# Designing a minibinder against a MoaD/ThiS family protein

The target is a MoaD/ThiS family protein from Nitrososphaerota.

Target sequence: MRNMHLTEGDYRKVVVRILGPLREVEERGVMEISVESDMSLLDVLKRLPERLRERVLVNGDIAPDILVLVNNAELSCFESPKNIRVGVEDIREIVLIPVIHGG

Starting binder sequence: NEEIDELKEELKAMKLSPDNQKIKDSAIEILEAAQSGNVGHAEETRSQIYDLILQVAALSRKGKMEPKSVALLFKVLVFLLEYYEDIARRQRRQ

The predicted pose of the binder on its target:
């Protein structure tokens, strides 16, 4: 159990917003996930409910058809998604947007 | 409503290149339609919002838009997407 910072609100909650077709597998448009400050973005996404997690993660990576925003920043604004840490980036909100398939 | 006015004001203060200005203008136009209750074409508007999101993402990936501008545009476009997703869902159920 990683708990170096749990005592004083280091056991933080991240808001996850789910949009578009993802709401077919998770009717809640918004949920909270309890996270630890040393978790990566990928670690956080692994804590999603199973049906949502399987749609969002493919082989341990973010599915190529999911746009991910971290505190309203698109992933390309960071050096590497695997190096985005909850505590370092002060992750408060994640938005998951599936790319619309063309007609 | 007060939230839409705040978003509009933030967008109007944002300075973009002429090509990127069209994205800002489109976002403002959609906000104004939502504010006036002019939401009869919710599915089309939802598709337009997705297209704008993809355009902003592409510009961000190419480094052709300031990170602050990208963040503000996504804030607005996500708000609008949630707004129009709810309207479109209600229209399909009716």
């Amino acid at each position: 159990m990683r708990n170096m910072h749990l005592t004083e609100g280091d056991y933080r909650k991240v808001v996850v917003r789910i949009l578009g077709p993802l709401r077919e597998v998770e009717e809640r448009g918004v949920m909270e996930i309890s996270v630890e400050s040393d978790m990566s973005l990928l670690d956080v996404l692994k804590r999603l409910p199973e049906r949502l997690r399987e749609r969002v993660l493919v082989n341990g990576d973010i599915a190529p058809d999911i746009l991910v925003l971290v505190n309203n920043a698109e992933l390309s604004c960071f050096e590497s998604p695997k190096n985005i840490r909850v505590g370092v980036e002060d992750i408060r909100e994640i938005v998951l947007i599936p790319v619309i398939h063309g007609g | 409503n007060e939230e839409i006015d705040e978003l509009k004001e933030e967008l109007k203060a944002m300075k973009l290149s002429p090509d990127n200005q069209k994205i800002k203008d489109s976002a403002i136009e959609i906000l104004e339609a939502a504010q006036s209750g002019n939401v009869g074409h919710a599915e089309e508007t939802r598709s337009q919002i997705y297209d704008l999101i993809l355009q902003v993402a592409a510009l961000s990936r190419k480094g052709k838009m300031e990170p602050k501008s990208v963040a503000l545009l996504f804030k607005v476009l996500v708000f609008l997407l949630e707004y129009y997703e709810d309207i479109a869902r209600r229209q399909r159920r009716q």

Every structure and outcome described here is computed, and none is measured.

## Contacts along binder helices 3 and 4

Q: Binder Glu82, on helix 4, forms a salt bridge with target Arg17 and rests against target Leu19. What happens on changing glutamate 82 to alanine?

A: Predicted binding is essentially unchanged, and the parent sequence, the best design so far, stays. Alanine only grazes target Leu19, and a second bridge, from binder Arg61 to target Glu74, also disappears. Neither bridge seems essential here.

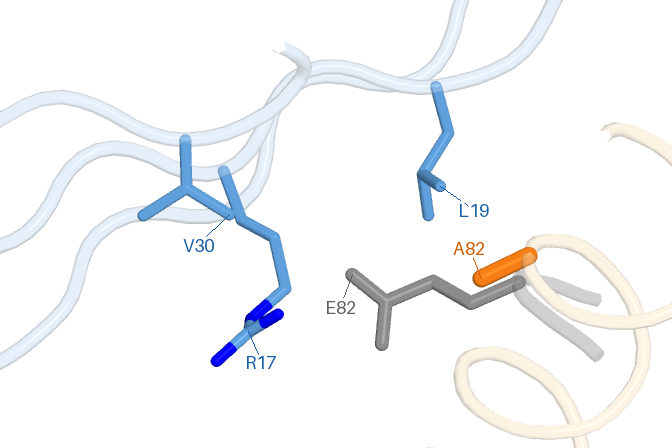
Glutamate 82 (gray) to alanine (orange), with target Arg17, Leu19 and Val30 in blue. Here and below, any dashes link polar atoms that lie close in one sampled model; the text goes by what most predictions agree on, which may be fewer bonds.

Q: Binder Tyr50 lies against target Ile97, Ala57 meets target Leu67, and Glu85 brushes target Gly20. What about tyrosine 50 to leucine, alanine 57 to glycine and glutamate 85 to glutamine?

A: Predicted binding is greatly reduced, and the mutant cannot be placed reliably on the target. Glycine may loosen helix 3, but no change can be blamed individually.

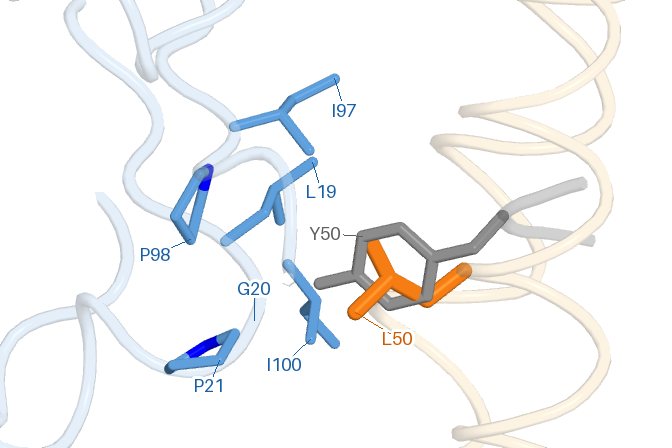
Tyrosine 50 to leucine, near target Ile97 and Pro98.

Q: Binder Ser60 hydrogen-bonds to target Ser76, while Lys75 and Glu85 skim target Asn72 and Gly20, respectively. How does a mutant fare with serine 60 to threonine, lysine 75 to serine and glutamate 85 to asparagine?

A: The modelled interaction gets much weaker. No dependable complex emerges to explain why.

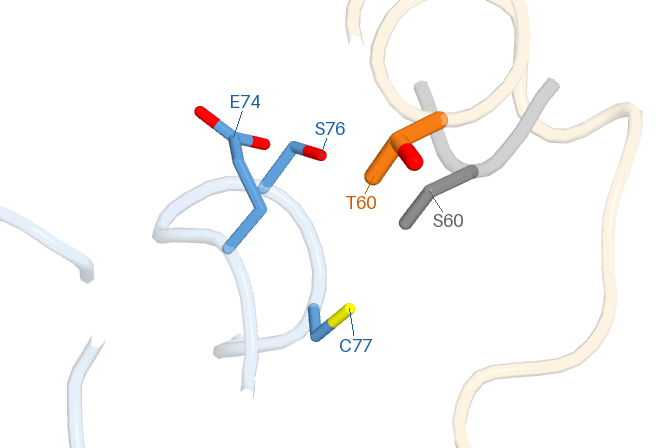
Serine 60 to threonine, beside target Glu74, Ser76 and Cys77.

Q: Take tyrosine 50 to phenylalanine, serine 60 to glutamate and glutamate 85 to threonine, at the contacts with target Ile97, Ser76 and Gly20. What follows?

A: This is predicted to be very damaging, and the binder's position becomes uncertain. Repulsion between the new Glu60 and target Glu74 is possible. Binder Glu85 is another suspect, being replaced in all three large losses so far.

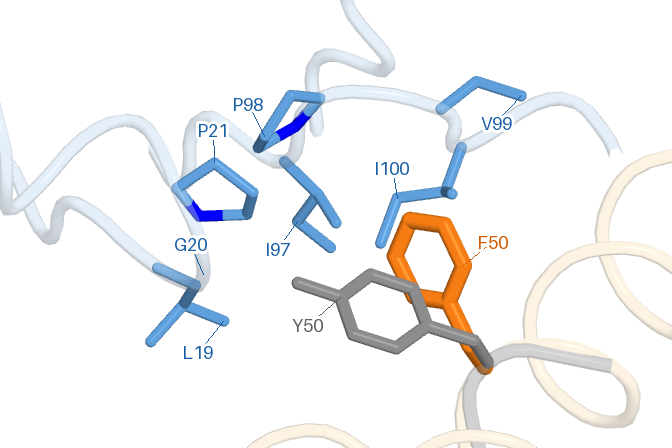
Tyrosine 50 to phenylalanine, near target Ile97, Pro98 and Val99.

Q: Binder Tyr50 meets target Ile97, Leu81 and Glu82 share target Leu19, and Glu82 pairs with target Arg17. What of tyrosine 50 to asparagine, leucine 81 to isoleucine and glutamate 82 to lysine?

A: Predicted binding is reduced, with no trustworthy arrangement of the partners. Lost hydrophobic surface and a positive charge facing target Arg17 could both contribute.

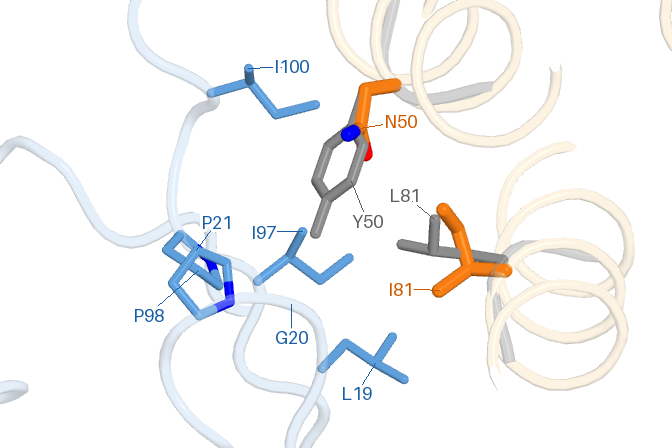
Tyrosine 50 to asparagine and leucine 81 to isoleucine, overlaid on the parent's pose near target Leu19 and Ile97.

Q: Suppose tyrosine 50 to leucine and leucine 81 to isoleucine, at target Ile97 and Leu19, accompany arginine 61 to histidine, at the bridge to target Glu74. What then?

A: The modelled interaction gets weaker, and its geometry is unresolved. Histidine, shorter and mostly neutral, may substitute poorly for arginine, though either hydrophobic change could also matter.

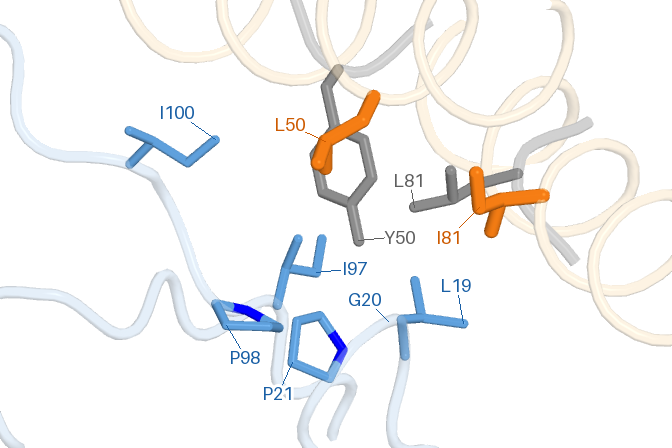
Tyrosine 50 to leucine and leucine 81 to isoleucine, near target Leu19 and Ile97.

Q: What does serine 60 to threonine do alone, at the hydrogen bond to target Ser76?

A: It is predicted to be tolerated, and the starting design remains the parent sequence. Threonine lightly contacts target Glu74, Ser76 and Cys77. The hydrogen bond appears dispensable, so the earlier loss with this change probably involves binder position 75 or 85.

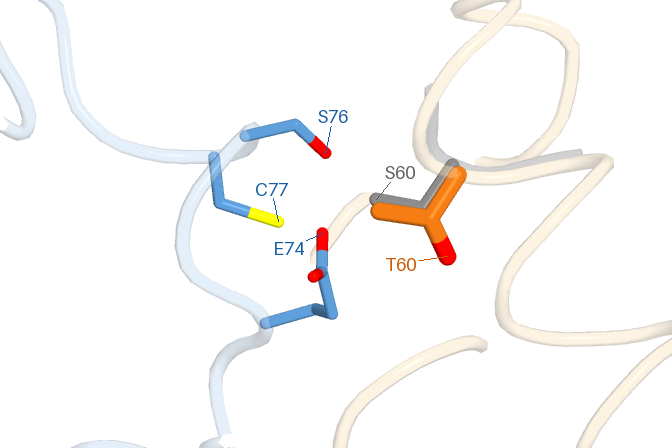
Serine 60 to threonine, with target Glu74, Ser76 and Cys77.

Q: Binder Ala57 sits against target Leu67, whereas Ala88 and Gln91 make no lasting contact. What comes of alanine 57 to valine, alanine 88 to valine and glutamine 91 to arginine?

A: Predicted binding is improved, and all three changes enter the parent sequence. Val57 reaches target Glu74 as well as Leu67, although binder Ser60 loses its hydrogen bond. Fuller packing by valine is a plausible cause, but it is not isolated.

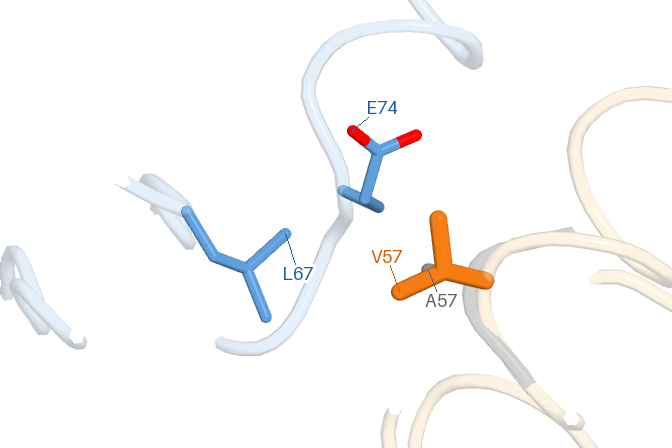
Alanine 57 to valine, beside target Leu67 and Glu74.

Q: Binder Tyr50 and Leu81 lean on target Ile97 and Leu19, and Lys75 grazes target Asn72. What about tyrosine 50 to glutamine, lysine 75 to arginine and leucine 81 to methionine?

A: Predicted binding is about the same, so none is kept. Gln50 skims target Pro98, Val99 and Ile100, Arg75 still grazes target Asn72, and binder Arg89 settles against target Arg23. Met81 spans target Leu19 and Ile97, perhaps compensating for the missing ring.

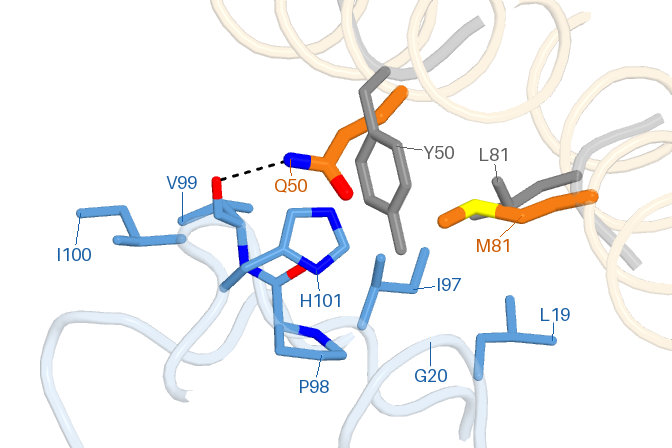
Tyrosine 50 to glutamine and leucine 81 to methionine, near target Leu19, Ile97 and Val99.

Q: Binder Arg61 bridges to target Glu74 and touches target Ser76, Leu81 and Glu82 cover target Leu19, and Glu82 bridges to target Arg17. What follows from arginine 61 to valine, leucine 81 to arginine and glutamate 82 to leucine?

A: The modelled interaction gets far weaker, leaving no credible complex. Putting a charge against hydrophobic target Leu19 is probably costly, and both bridging side chains are removed too.

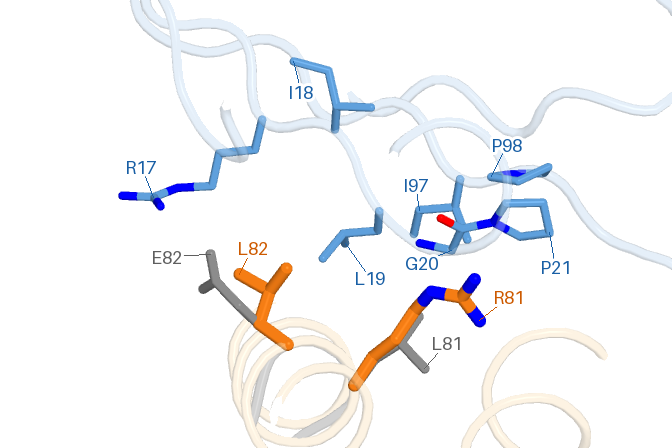
Glutamate 82 to leucine and leucine 81 to arginine, overlaid on the parent's pose near target Arg17 and Leu19.

## Around target Asn72, Arg17 and Leu69

Q: Binder Asn1 has no stable contact, Ser60 now brushes target Ser76 and Cys77, and Ala71 just reaches target Asn72. What of asparagine 1 to serine, serine 60 to valine and alanine 71 to methionine?

A: The combination is predicted to be advantageous and becomes the parent sequence. Ser1 stays free, Val60 lightly meets target Glu74, Ser76 and Cys77, and Met71 lies against target Asn72. Methionine's longer reach may explain the gain, though the changes are not separated.

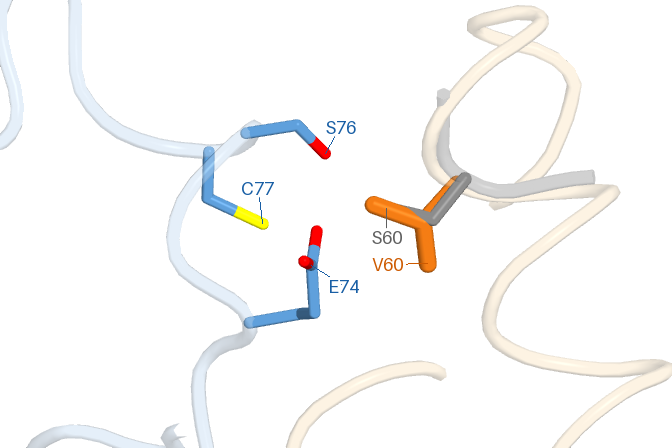
Serine 60 to valine, beside target Glu74, Ser76 and Cys77.

Q: Binder Glu82 engages target Arg17 and Leu19, Asp86 currently lacks a steady partner, and Arg89 sits near the likewise positive target Arg23. What about glutamate 82 to isoleucine, aspartate 86 to glutamate and arginine 89 to glutamine?

A: Predicted binding is sharply reduced. Ile82 keeps both neighbours without the salt bridge, Glu86 bridges to target Arg23, Gln89 disengages, and binder Val60 closes on target Ser76. These contacts do not explain the loss, especially as alanine at 82 is tolerated in the starting design.

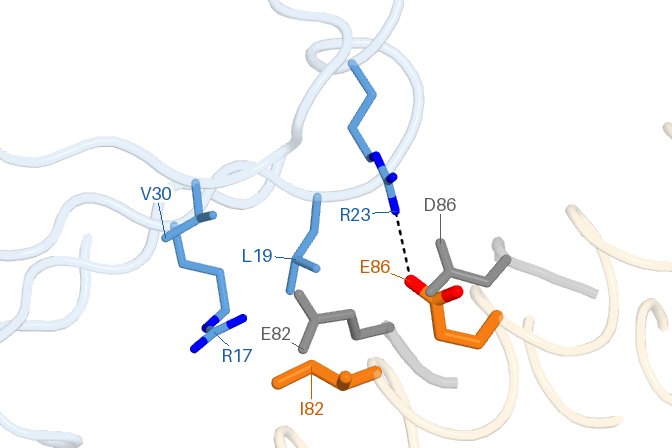
Glutamate 82 to isoleucine and aspartate 86 to glutamate, near target Arg17, Leu19 and Arg23.

Q: Binder Tyr50 meets target Ile97, Phe74 nestles among target Leu69, Asn72 and Glu74, and Val78 meets target Val95. How do tyrosine 50 to serine, phenylalanine 74 to histidine and valine 78 to methionine fare?

A: They are predicted to be severely damaging, and the binder finds no convincing placement. Disturbing three hydrophobic contacts together probably removes too much of the fit.

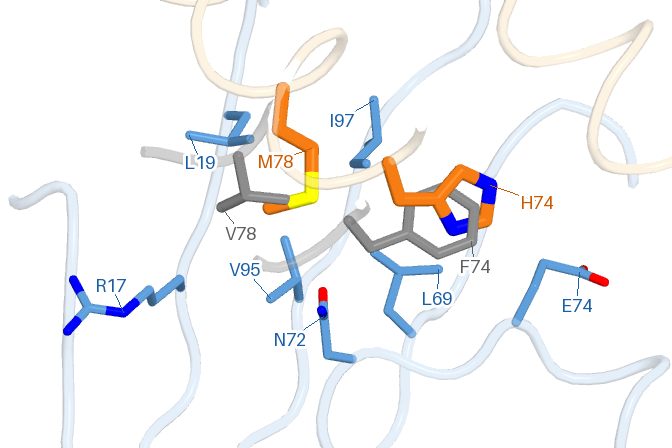
Valine 78 to methionine and phenylalanine 74 to histidine, near target Leu69, Asn72 and Val95.

Q: Binder Phe74 has those same neighbours, Leu81 now touches target Leu19 and Ile97, and Asp86 is unengaged. What happens with phenylalanine 74 to leucine, leucine 81 to alanine and aspartate 86 to tyrosine?

A: The modelled interaction gets weaker. Leu74 retains only target Leu69, Ala81 hardly reaches target Leu19, and Tyr86 finds no partner. Binder Glu85 loses a hydrogen bond to the target's Gly20 backbone while Tyr50 gains one, and binder Met71 and Val78 pick up target Ala73 and Leu19. These additions apparently cannot offset two smaller hydrophobic side chains.

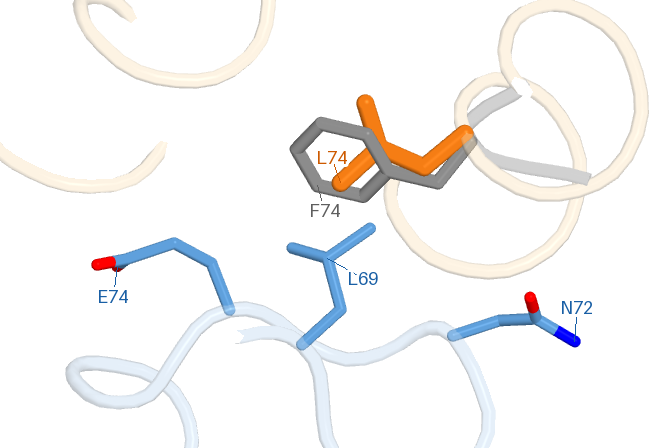
Phenylalanine 74 to leucine, with target Leu69, Asn72 and Glu74.

## The binder's outer surface and the edge near target Cys77

Q: What of serine 26 to glycine and alanine 33 to leucine on helix 2, plus arginine 91 to glutamine, all at positions without steady target contact?

A: Predicted binding is effectively unchanged, and the parent sequence stands. The new residues also stay clear of the target, and the result suggests that Arg91 contributes little to the earlier gain.

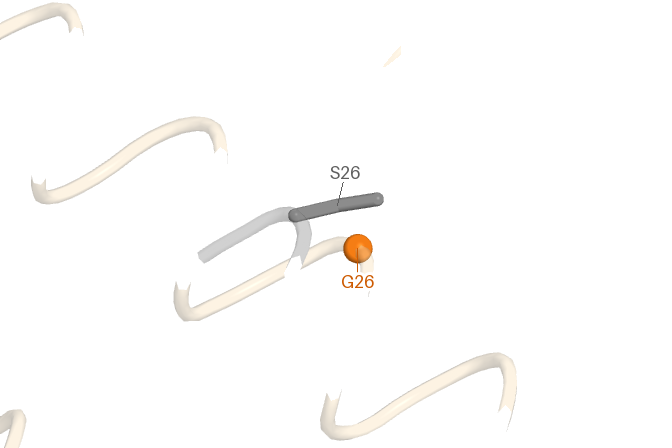
Serine 26 to glycine, with no target residue close enough to draw.

Q: Binder Val70, on helix 4, makes glancing contact with target Asn72 and Cys77. What does valine 70 to serine do?

A: The modelled interaction gets much stronger, and this change joins the parent sequence. Ser70 merely brushes target Asn72, but binder Arg61, Pro67 and Met71 gain close contact with target Glu74, Cys77 and Ala73, respectively. The smaller side chain probably lets its neighbours settle closer.

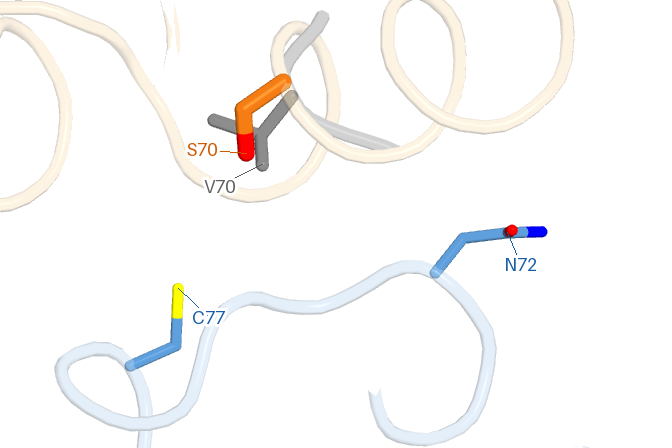
Valine 70 to serine, near target Asn72 and Cys77.

Q: Binder Ala27 is off the interface, Leu54 rests on target Val99, and Pro67 on target Cys77. What about alanine 27 to threonine, leucine 54 to glycine and proline 67 to alanine?

A: The mutant is predicted to be tolerated but is not adopted. Thr27 and Gly54 make no lasting contact, while Ala67 retains target Cys77. The contact with target Val99 therefore seems expendable.

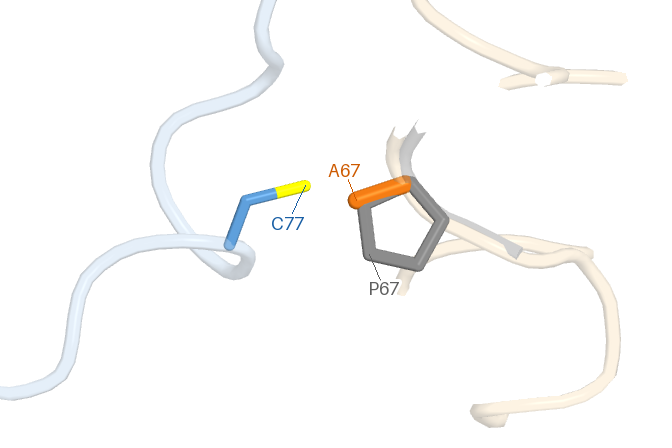
Proline 67 to alanine, beside target Cys77.

Q: Binder Ser17, Asn20 and Ile87 have no regular target partners. What follows from serine 17 to lysine, asparagine 20 to histidine and isoleucine 87 to alanine?

A: Predicted binding is roughly unchanged, presumably because the replacements also miss the target. The parent sequence is retained.

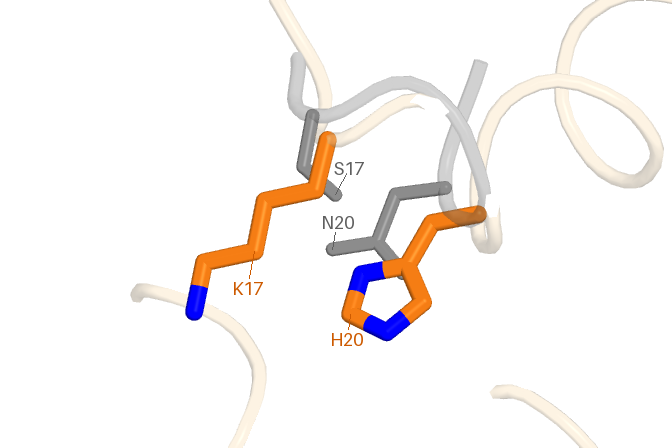
Serine 17 to lysine and asparagine 20 to histidine, with no target residue close enough to draw.

## The whole interface

The best design is the mutant that introduces valine 70 to serine. It inherits Ser1, Val57, Val60, Met71, Val88 and Arg91, and its predicted binding is greatly improved over the start, with a confidently modelled interface.

Final binder sequence: SEEIDELKEELKAMKLSPDNQKIKDSAIEILEAAQSGNVGHAEETRSQIYDLILQVVALVRKGKMEPKSSMLLFKVLVFLLEYYEDIVRRRRRQ

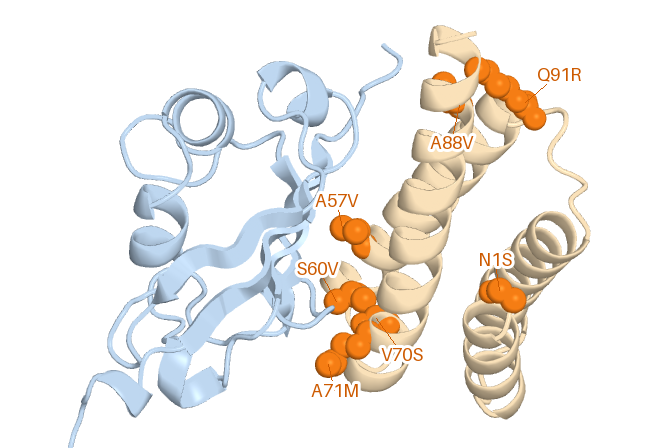
The final complex, with the target pale blue, the binder pale orange and side chains that differ from the start as orange spheres.

The predictions favor a hydrophobic face on binder helices 3 and 4: phenylalanine at 74 against target Leu69, valine at 78 against target Val95, and leucine or perhaps methionine at 81 against target Leu19. Binder Tyr50 covers target Ile97, though glutamine is tolerated alongside Met81 and Arg75. A small serine at 70 is the only isolated gain. Valine at 57, on target Leu67, and methionine at 71, on target Asn72 and Ala73, belong to favorable combinations.

Among polar contacts, binder Glu85 bonds to the target's Gly20 backbone and looks worth keeping, although it is never changed alone. The bridges from binder Arg61 and Glu82 to target Glu74 and Arg17 suit the local charges but appear dispensable in the starting design. The predictions disfavor combinations that shrink several central hydrophobic residues or make them polar, place a charge on target Leu19, or set lysine opposite target Arg17.